Student: A tryptophan sits on a helix of this DUF982 domain-containing protein, beside a patch of methionines and leucines. What does a nanobody need to fit there?

Target: MNIMPRFSPVRVVRSSTGEIKTVGSADDAWKTLLDDWPADEGNCFMSALLICMEVQLGERSPEEARVAFIDAAMEAGVPLLS

Starting nanobody: QVQLVESGGGLVQAGGSLRLSCTASGRTENIAITAWFRQAPGKERDRVSAILTTRGITWYHDSVKGRFTISRDNAKNTVYLQMNSLKPEDTAVYYCAAVPDEPSEGLVFYEYWGQGTQVTVSS

Predicted starting complex, target first:
Amino acid sequence: MNIMPRFSPVRVVRSSTGEIKTVGSADDAWKTLLDDWPADEGNCFMSALLICMEVQLGERSPEEARVAFIDAAMEAGVPLLS
Amino acid sequence: QVQLVESGGGLVQAGGSLRLSCTASGRTENIAITAWFRQAPGKERDRVSAILTTRGITWYHDSVKGRFTISRDNAKNTVYLQMNSLKPEDTAVYYCAAVPDEPSEGLVFYEYWGQGTQVTVSS
């Protein structure tokens, strides 16, 4: 019953380390945004945090978290691998 | 633990302004996000604005963007919501809520809530 929401994985390159991180859930995205995100400012960044939280609560679809995370990555200049 | 107390609500005419305050006490150093919610009678509770404590980055619902401003006074452990150009549809009970930096198991992000303060905007 407590199934973690999943979406088609998105791979990001951490610019500080070059490490590739696979993000396949709202929980993965939330932790990634909070941990090592090069945000200077950002409507997309804050929206992604809040949407990922709402997806984990079951209030939004996993795809909404995926889209919001991609938008935050594009805003911050974080490379994405598909 | 953390306690949140809202204040600053009241009755105001359309076009007017109010400033809500959310004062935190207790172990406030562990708050990652503070948010304002509102709930009108017969409606679901909606998030109005939020602030990330560490970076000061803000978020606003489209319905209030440009009219409301969220801010934080670190010295007073207080988060404010400045509400300008108020409309009758802003009438609601406003709640502040906080997300700890280490959320509890069970995915309860908004762990702390105030009791609410009434905002009434007459036309």

Tutor: Every structure and outcome here is computed, not measured. Numbering runs sequentially along each chain, with no antibody scheme, and all substitutions are in the binder. Initially, CDR1's I33 meets that tryptophan, target W30. CDR2 covers target F45, M46 and L50, CDR3 covers target M53, Q56 and L57, and framework R47 pairs with target E54.

Student: Is A50F+L107F+Y110F a stronger binder than the starting design?

Tutor: No, it is predicted to be far weaker. These positions originally touch target L50, Q56 and M53, respectively, but the candidate finds no reliable pose. Phenylalanine may crowd the space alanine occupies.

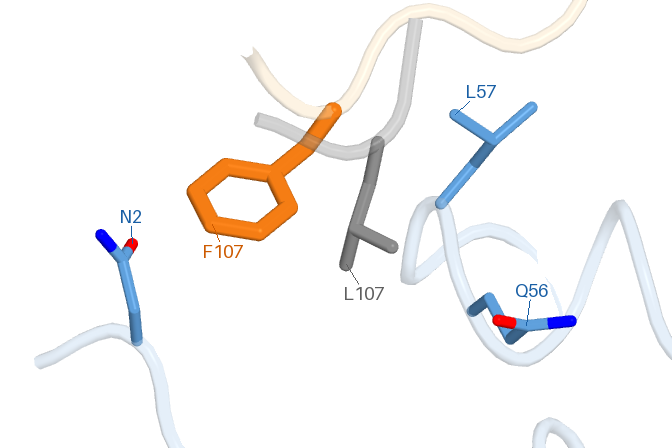
L107F on the earlier pose near target N2, Q56 and L57, with the old side chain gray, the new orange and target residues blue. In every panel, a dashed line is a polar contact in that particular model; the text goes by what most predictions agree on, which may be fewer bonds.

Student: A50G+I57L+F109Y: good idea or bad idea for binding?

Tutor: Bad idea; predicted binding drops sharply, with no dependable placement. I57 originally rests on target F45 and M46, and F109 on target W30, M53, Q56 and L57. Tyrosine's hydroxyl may suit that greasy patch poorly.

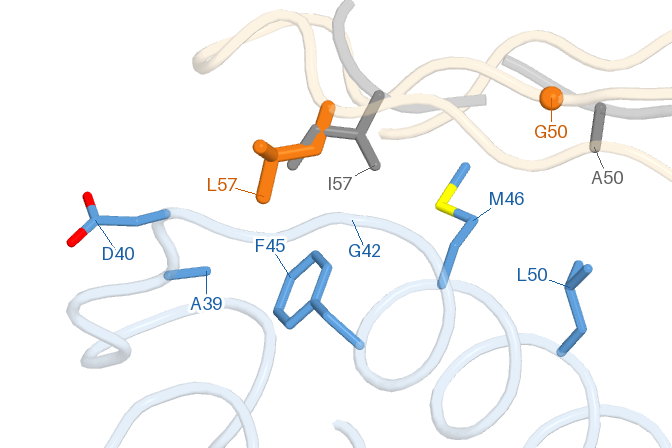
I57L and A50G near target F45, M46 and L50.

Student: Does R55S+V99Q+Y110L lose affinity?

Tutor: Yes, it is predicted to, and its pose is uncertain. R55 only grazes the target's loop around D40, whereas V99 and Y110 both contact target M53. Polar glutamine may be a poor partner for methionine.

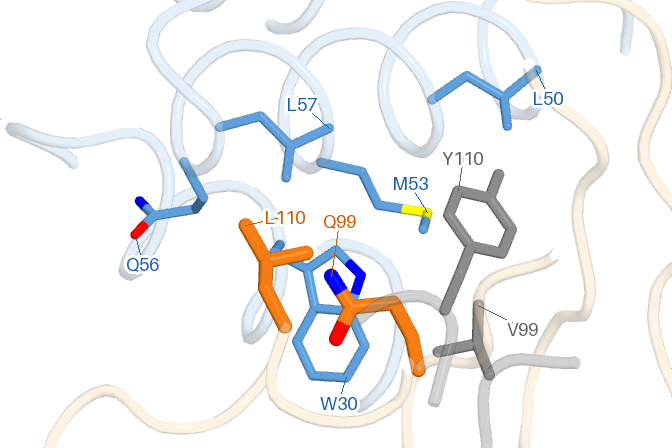
V99Q and Y110L near target W30, M53 and L57.

Student: Would R55L+W59Y be a stronger or weaker candidate?

Tutor: Much weaker, the prediction suggests, with no settled pose. W59 spans target M46 and L50, which a smaller ring may cover less well, though the loss of R55's charge could also matter.

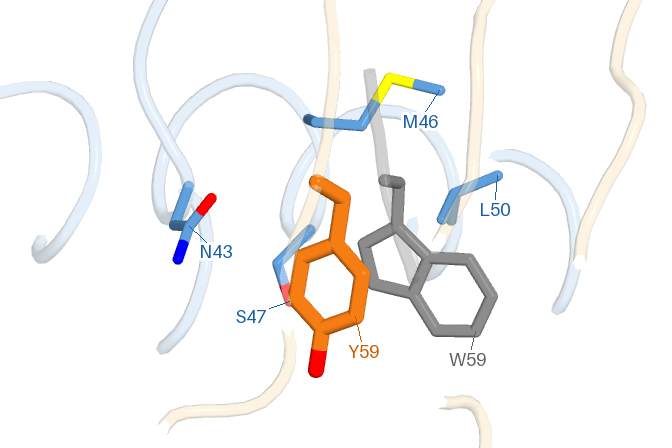
W59Y near target M46 and L50.

Student: Is N30S+I57T+L107S stronger than the starting design?

Tutor: No, it is modelled as far weaker and cannot be placed reliably. Binder N30 has no lasting contact to lose, while the other substitutions put small polar groups where hydrophobic ones meet target F45, M46 and Q56.

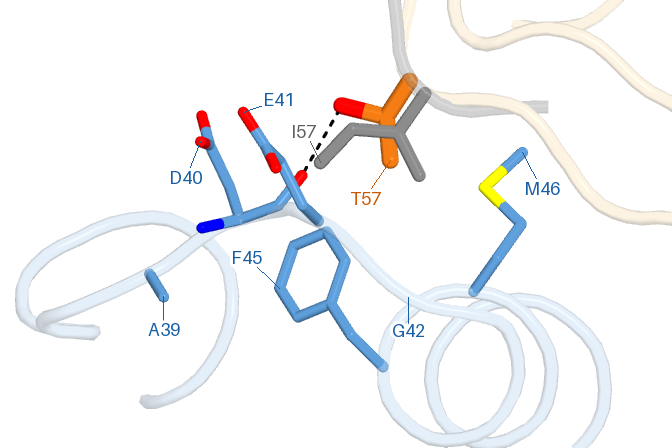
I57T near target D40, F45 and M46.

Student: Is I57S+L107S a good idea?

Tutor: Good idea; predicted affinity rises, making this the current lead. In CDR2, S57 keeps isoleucine's contacts with target F45 and M46 and adds a hydrogen bond to target D40's backbone. R55 gains one to target W37's backbone, and L52 reaches target L49, though I33 loses target M46. S107 leaves target Q56 and merely brushes target L57. Serine may let CDR2 nestle against the loop. Since the previous candidate shares L107S, its trouble probably involves N30S or I57T.

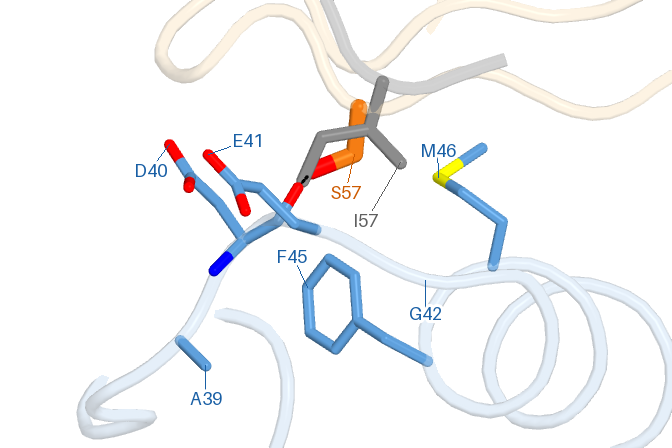
I57S near target D40, F45 and M46.

Student: Does S57T+F109L lose affinity against the current lead?

Tutor: Yes, the predicted loss is large. T57 keeps the backbone hydrogen bond, but L109 lacks phenylalanine's contacts with target W30 and Q56. W59 also loses target L50, and Y110 loses target M53. New contacts with target E41, N43 and E54 apparently fail to compensate.

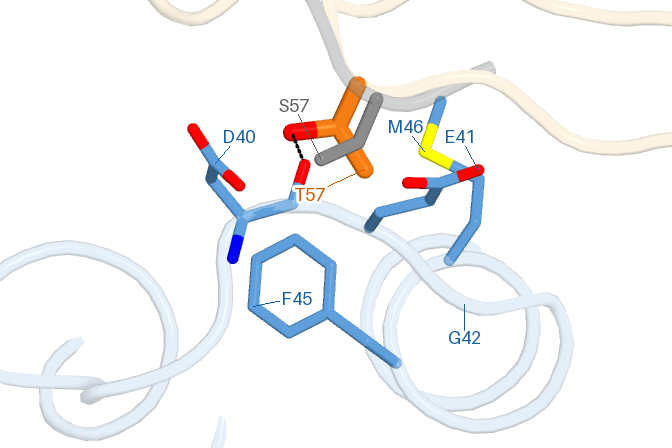
S57T near target D40, E41 and M46.

Student: Would L52Q+E105R+F109I be stronger or weaker?

Tutor: Far weaker, by prediction, with no trustworthy pose. E105 hardly reaches target M1, but L52 lies against target F45 and L49, and F109 against target W30 and M53. Making one polar and the other smaller may disturb both hydrophobic patches.

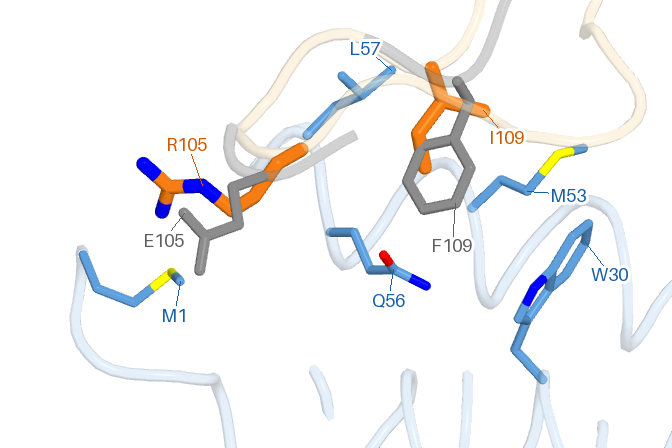
F109I and E105R near target M1, W30 and M53.

Student: Is I33Q+R55K stronger than the current lead?

Tutor: No, it is computed to be much weaker, and its placement is unclear. In the current lead, I33 skims target M53 and R55 bonds to target W37's backbone. Glutamine brings polarity to a hydrophobic surface, while lysine offers fewer hydrogen-bond donors than arginine.

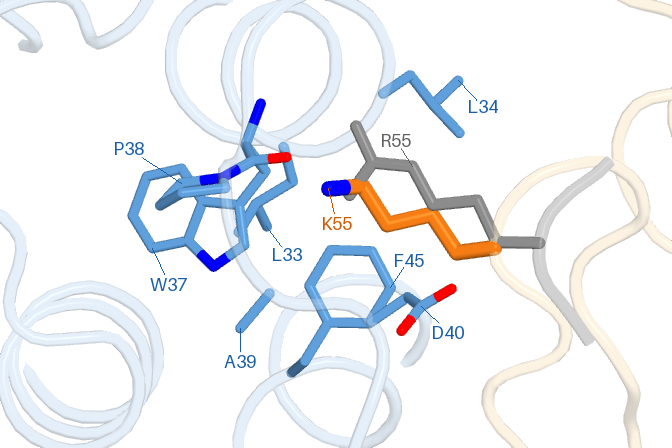
R55K on the earlier pose near target W37 and D40.

Student: L52Y+R55Y+S57F: good or bad for binding?

Tutor: Bad; expected binding falls steeply, and no convincing pose emerges. Three aromatic rings may overfill the region where CDR2 meets target F45 and bonds to the backbone of target W37 and D40.

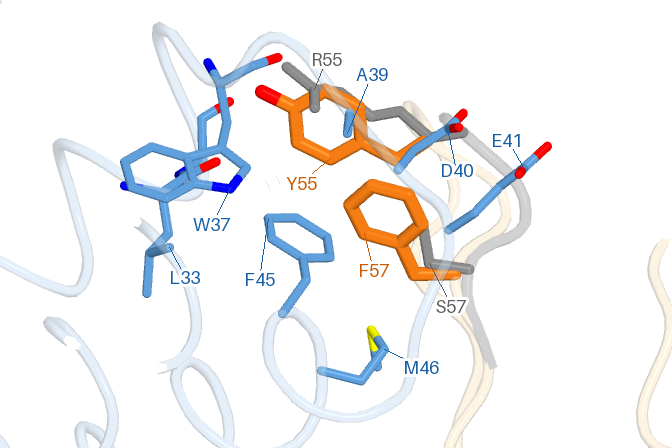
R55Y and S57F on the earlier pose near target W37, D40 and F45.

Student: Does A50M+F109Y+Y110V lose affinity?

Tutor: Yes, heavily in the prediction, which leaves the pose unresolved. A50 lightly touches target M46 and L50, perhaps with little room for methionine. The other substitutions alter both rings lying on target M53.

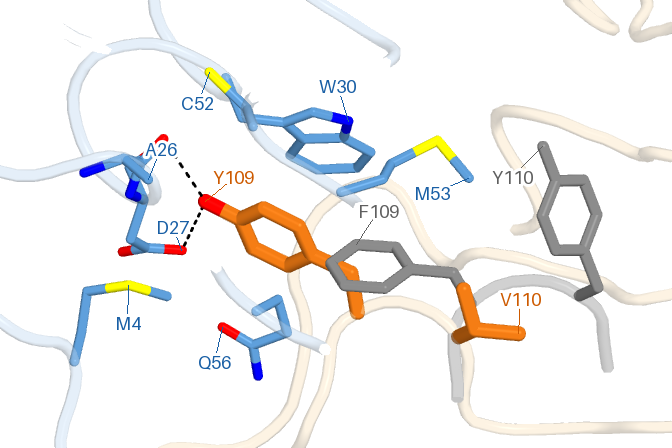
F109Y and Y110V near target W30, M53 and Q56.

Student: Would S57F+Y110I be stronger or weaker?

Tutor: Much weaker, the model suggests, and the binder shifts. F57 touches only target E41, giving up serine's hydrogen bond, and I110 loses target M53. L52's packing and R55's hydrogen bond also disappear, although framework F37 reaches target M53 and E54. Bulk at 57 may displace CDR2.

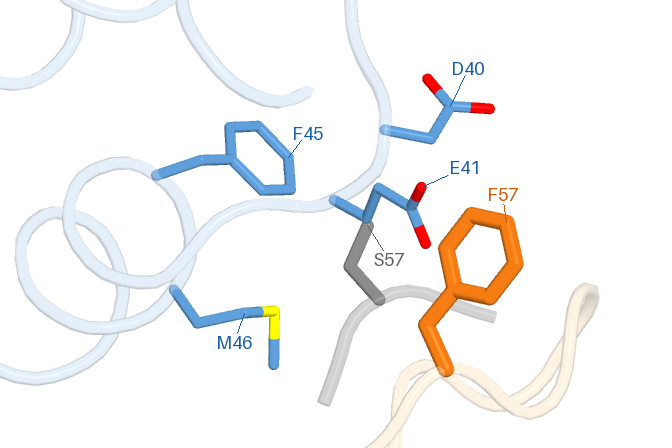
S57F near target D40, E41 and F45.

Student: Is A32V+G106T stronger than the current lead?

Tutor: No, it is predicted to be about equivalent, so the current lead stays. Neither position, in CDR1 or CDR3, holds a steady target contact before or after, which may explain the tolerance.

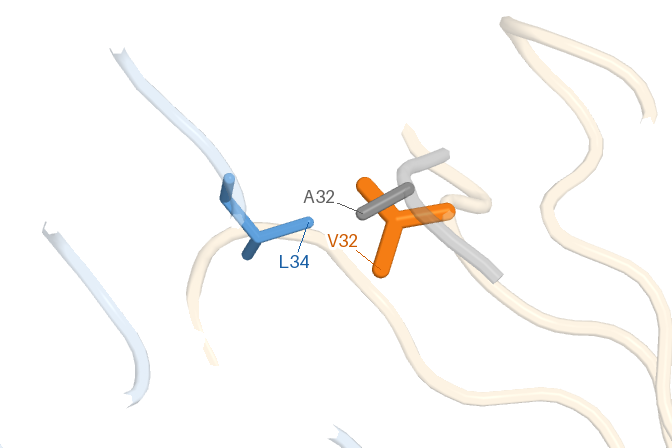
A32V near target L34.

Student: Is S57R+W59I+G106W a good idea?

Tutor: Bad idea; modelled binding drops greatly, without a credible pose. G106 has no steady contact, but long arginine replaces the serine bonded to target D40, and isoleucine replaces the broad ring over target M46 and L50. Either could unseat CDR2.

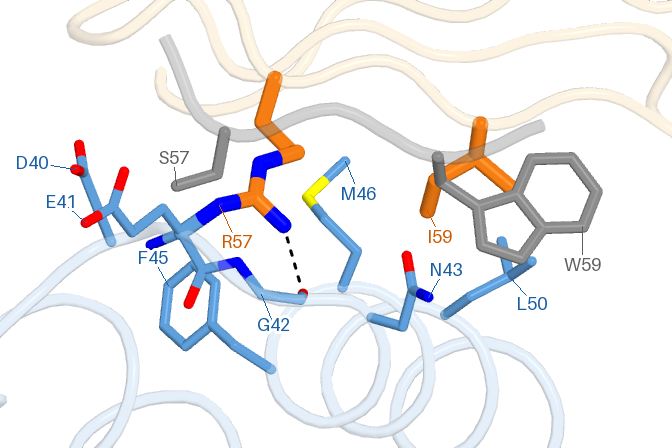
S57R and W59I near target D40, M46 and L50.

Student: Does R55K+Y110H+E111R lose affinity?

Tutor: No, it gains predicted affinity and becomes the current lead. E111 has no steady contact, whereas R111 lies against target L57 and forms a salt bridge with target E59. K55 still touches target D40 but lacks arginine's backbone bond, and H110 leaves target M53 to graze target L57. A32 gains target W30 and I33 gains target L50, though R47 nears the like-charged target R60. The charge reversal plausibly helps, but is not isolated. R55K's presence here also casts suspicion on I33Q earlier.

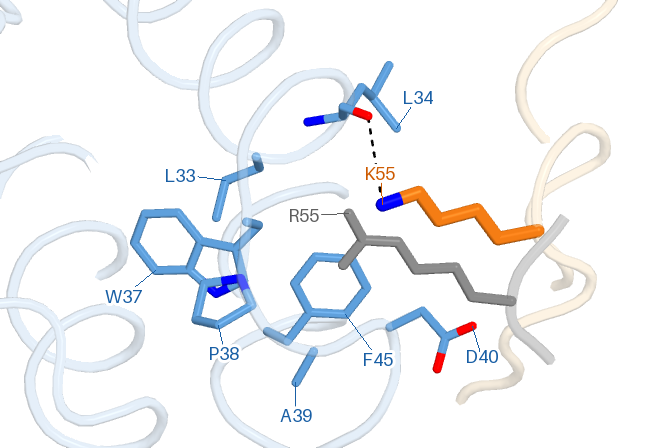
R55K near target W37 and D40.

Student: Would K55R+F109L be stronger or weaker?

Tutor: Neither; predicted binding is about the same, so the current lead stays. R55 regains the bond to target W37's backbone and adds a salt bridge with target D40. F109 touches target Q56 and L57, while L109 meets target W30, M53 and Q56. Leucine seems acceptable here, so the S57T+F109L loss may reflect threonine or the different background.

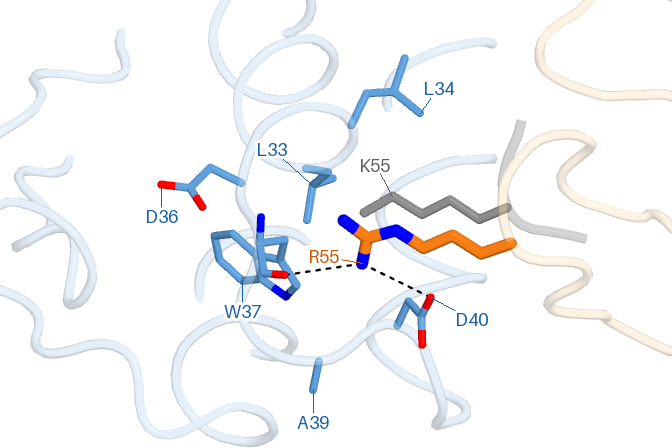
K55R near target W37 and D40.

Student: Which design is best overall?

Tutor: The one carrying R55K+I57S+L107S+Y110H+E111R. It is predicted to bind far better than the start, with moderate confidence in its interface.

Its sequence: QVQLVESGGGLVQAGGSLRLSCTASGRTENIAITAWFRQAPGKERDRVSAILTTKGSTWYHDSVKGRFTISRDNAKNTVYLQMNSLKPEDTAVYYCAAVPDEPSEGSVFHRYWGQGTQVTVSS

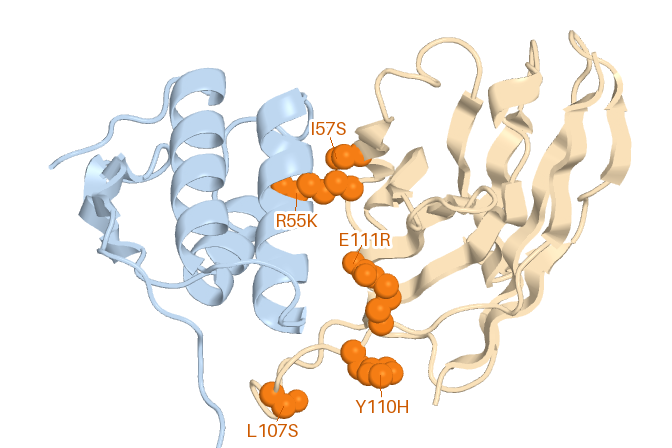
The whole final complex, with the target pale blue, the binder pale orange and side chains differing from the start as orange spheres.

Student: What does this target want from a binder?

Tutor: The predictions favor a hydrophobic center with polar edges. Binder I33, A50, L52, W59 and V99 cover target W30, L34, M46, L49, L50 and M53, while position 109 suits phenylalanine or, in this design, leucine. At one edge, they favor small serine at 57, bonded to target D40's backbone, and lysine or arginine at 55. At the other, they favor R47 and R111 opposite target E54 and E59. They discourage bulk at 50 and 57, glutamine at 33, 52 or 99, tyrosine at 109, and shrinking W59, though each warning rests on combined substitutions.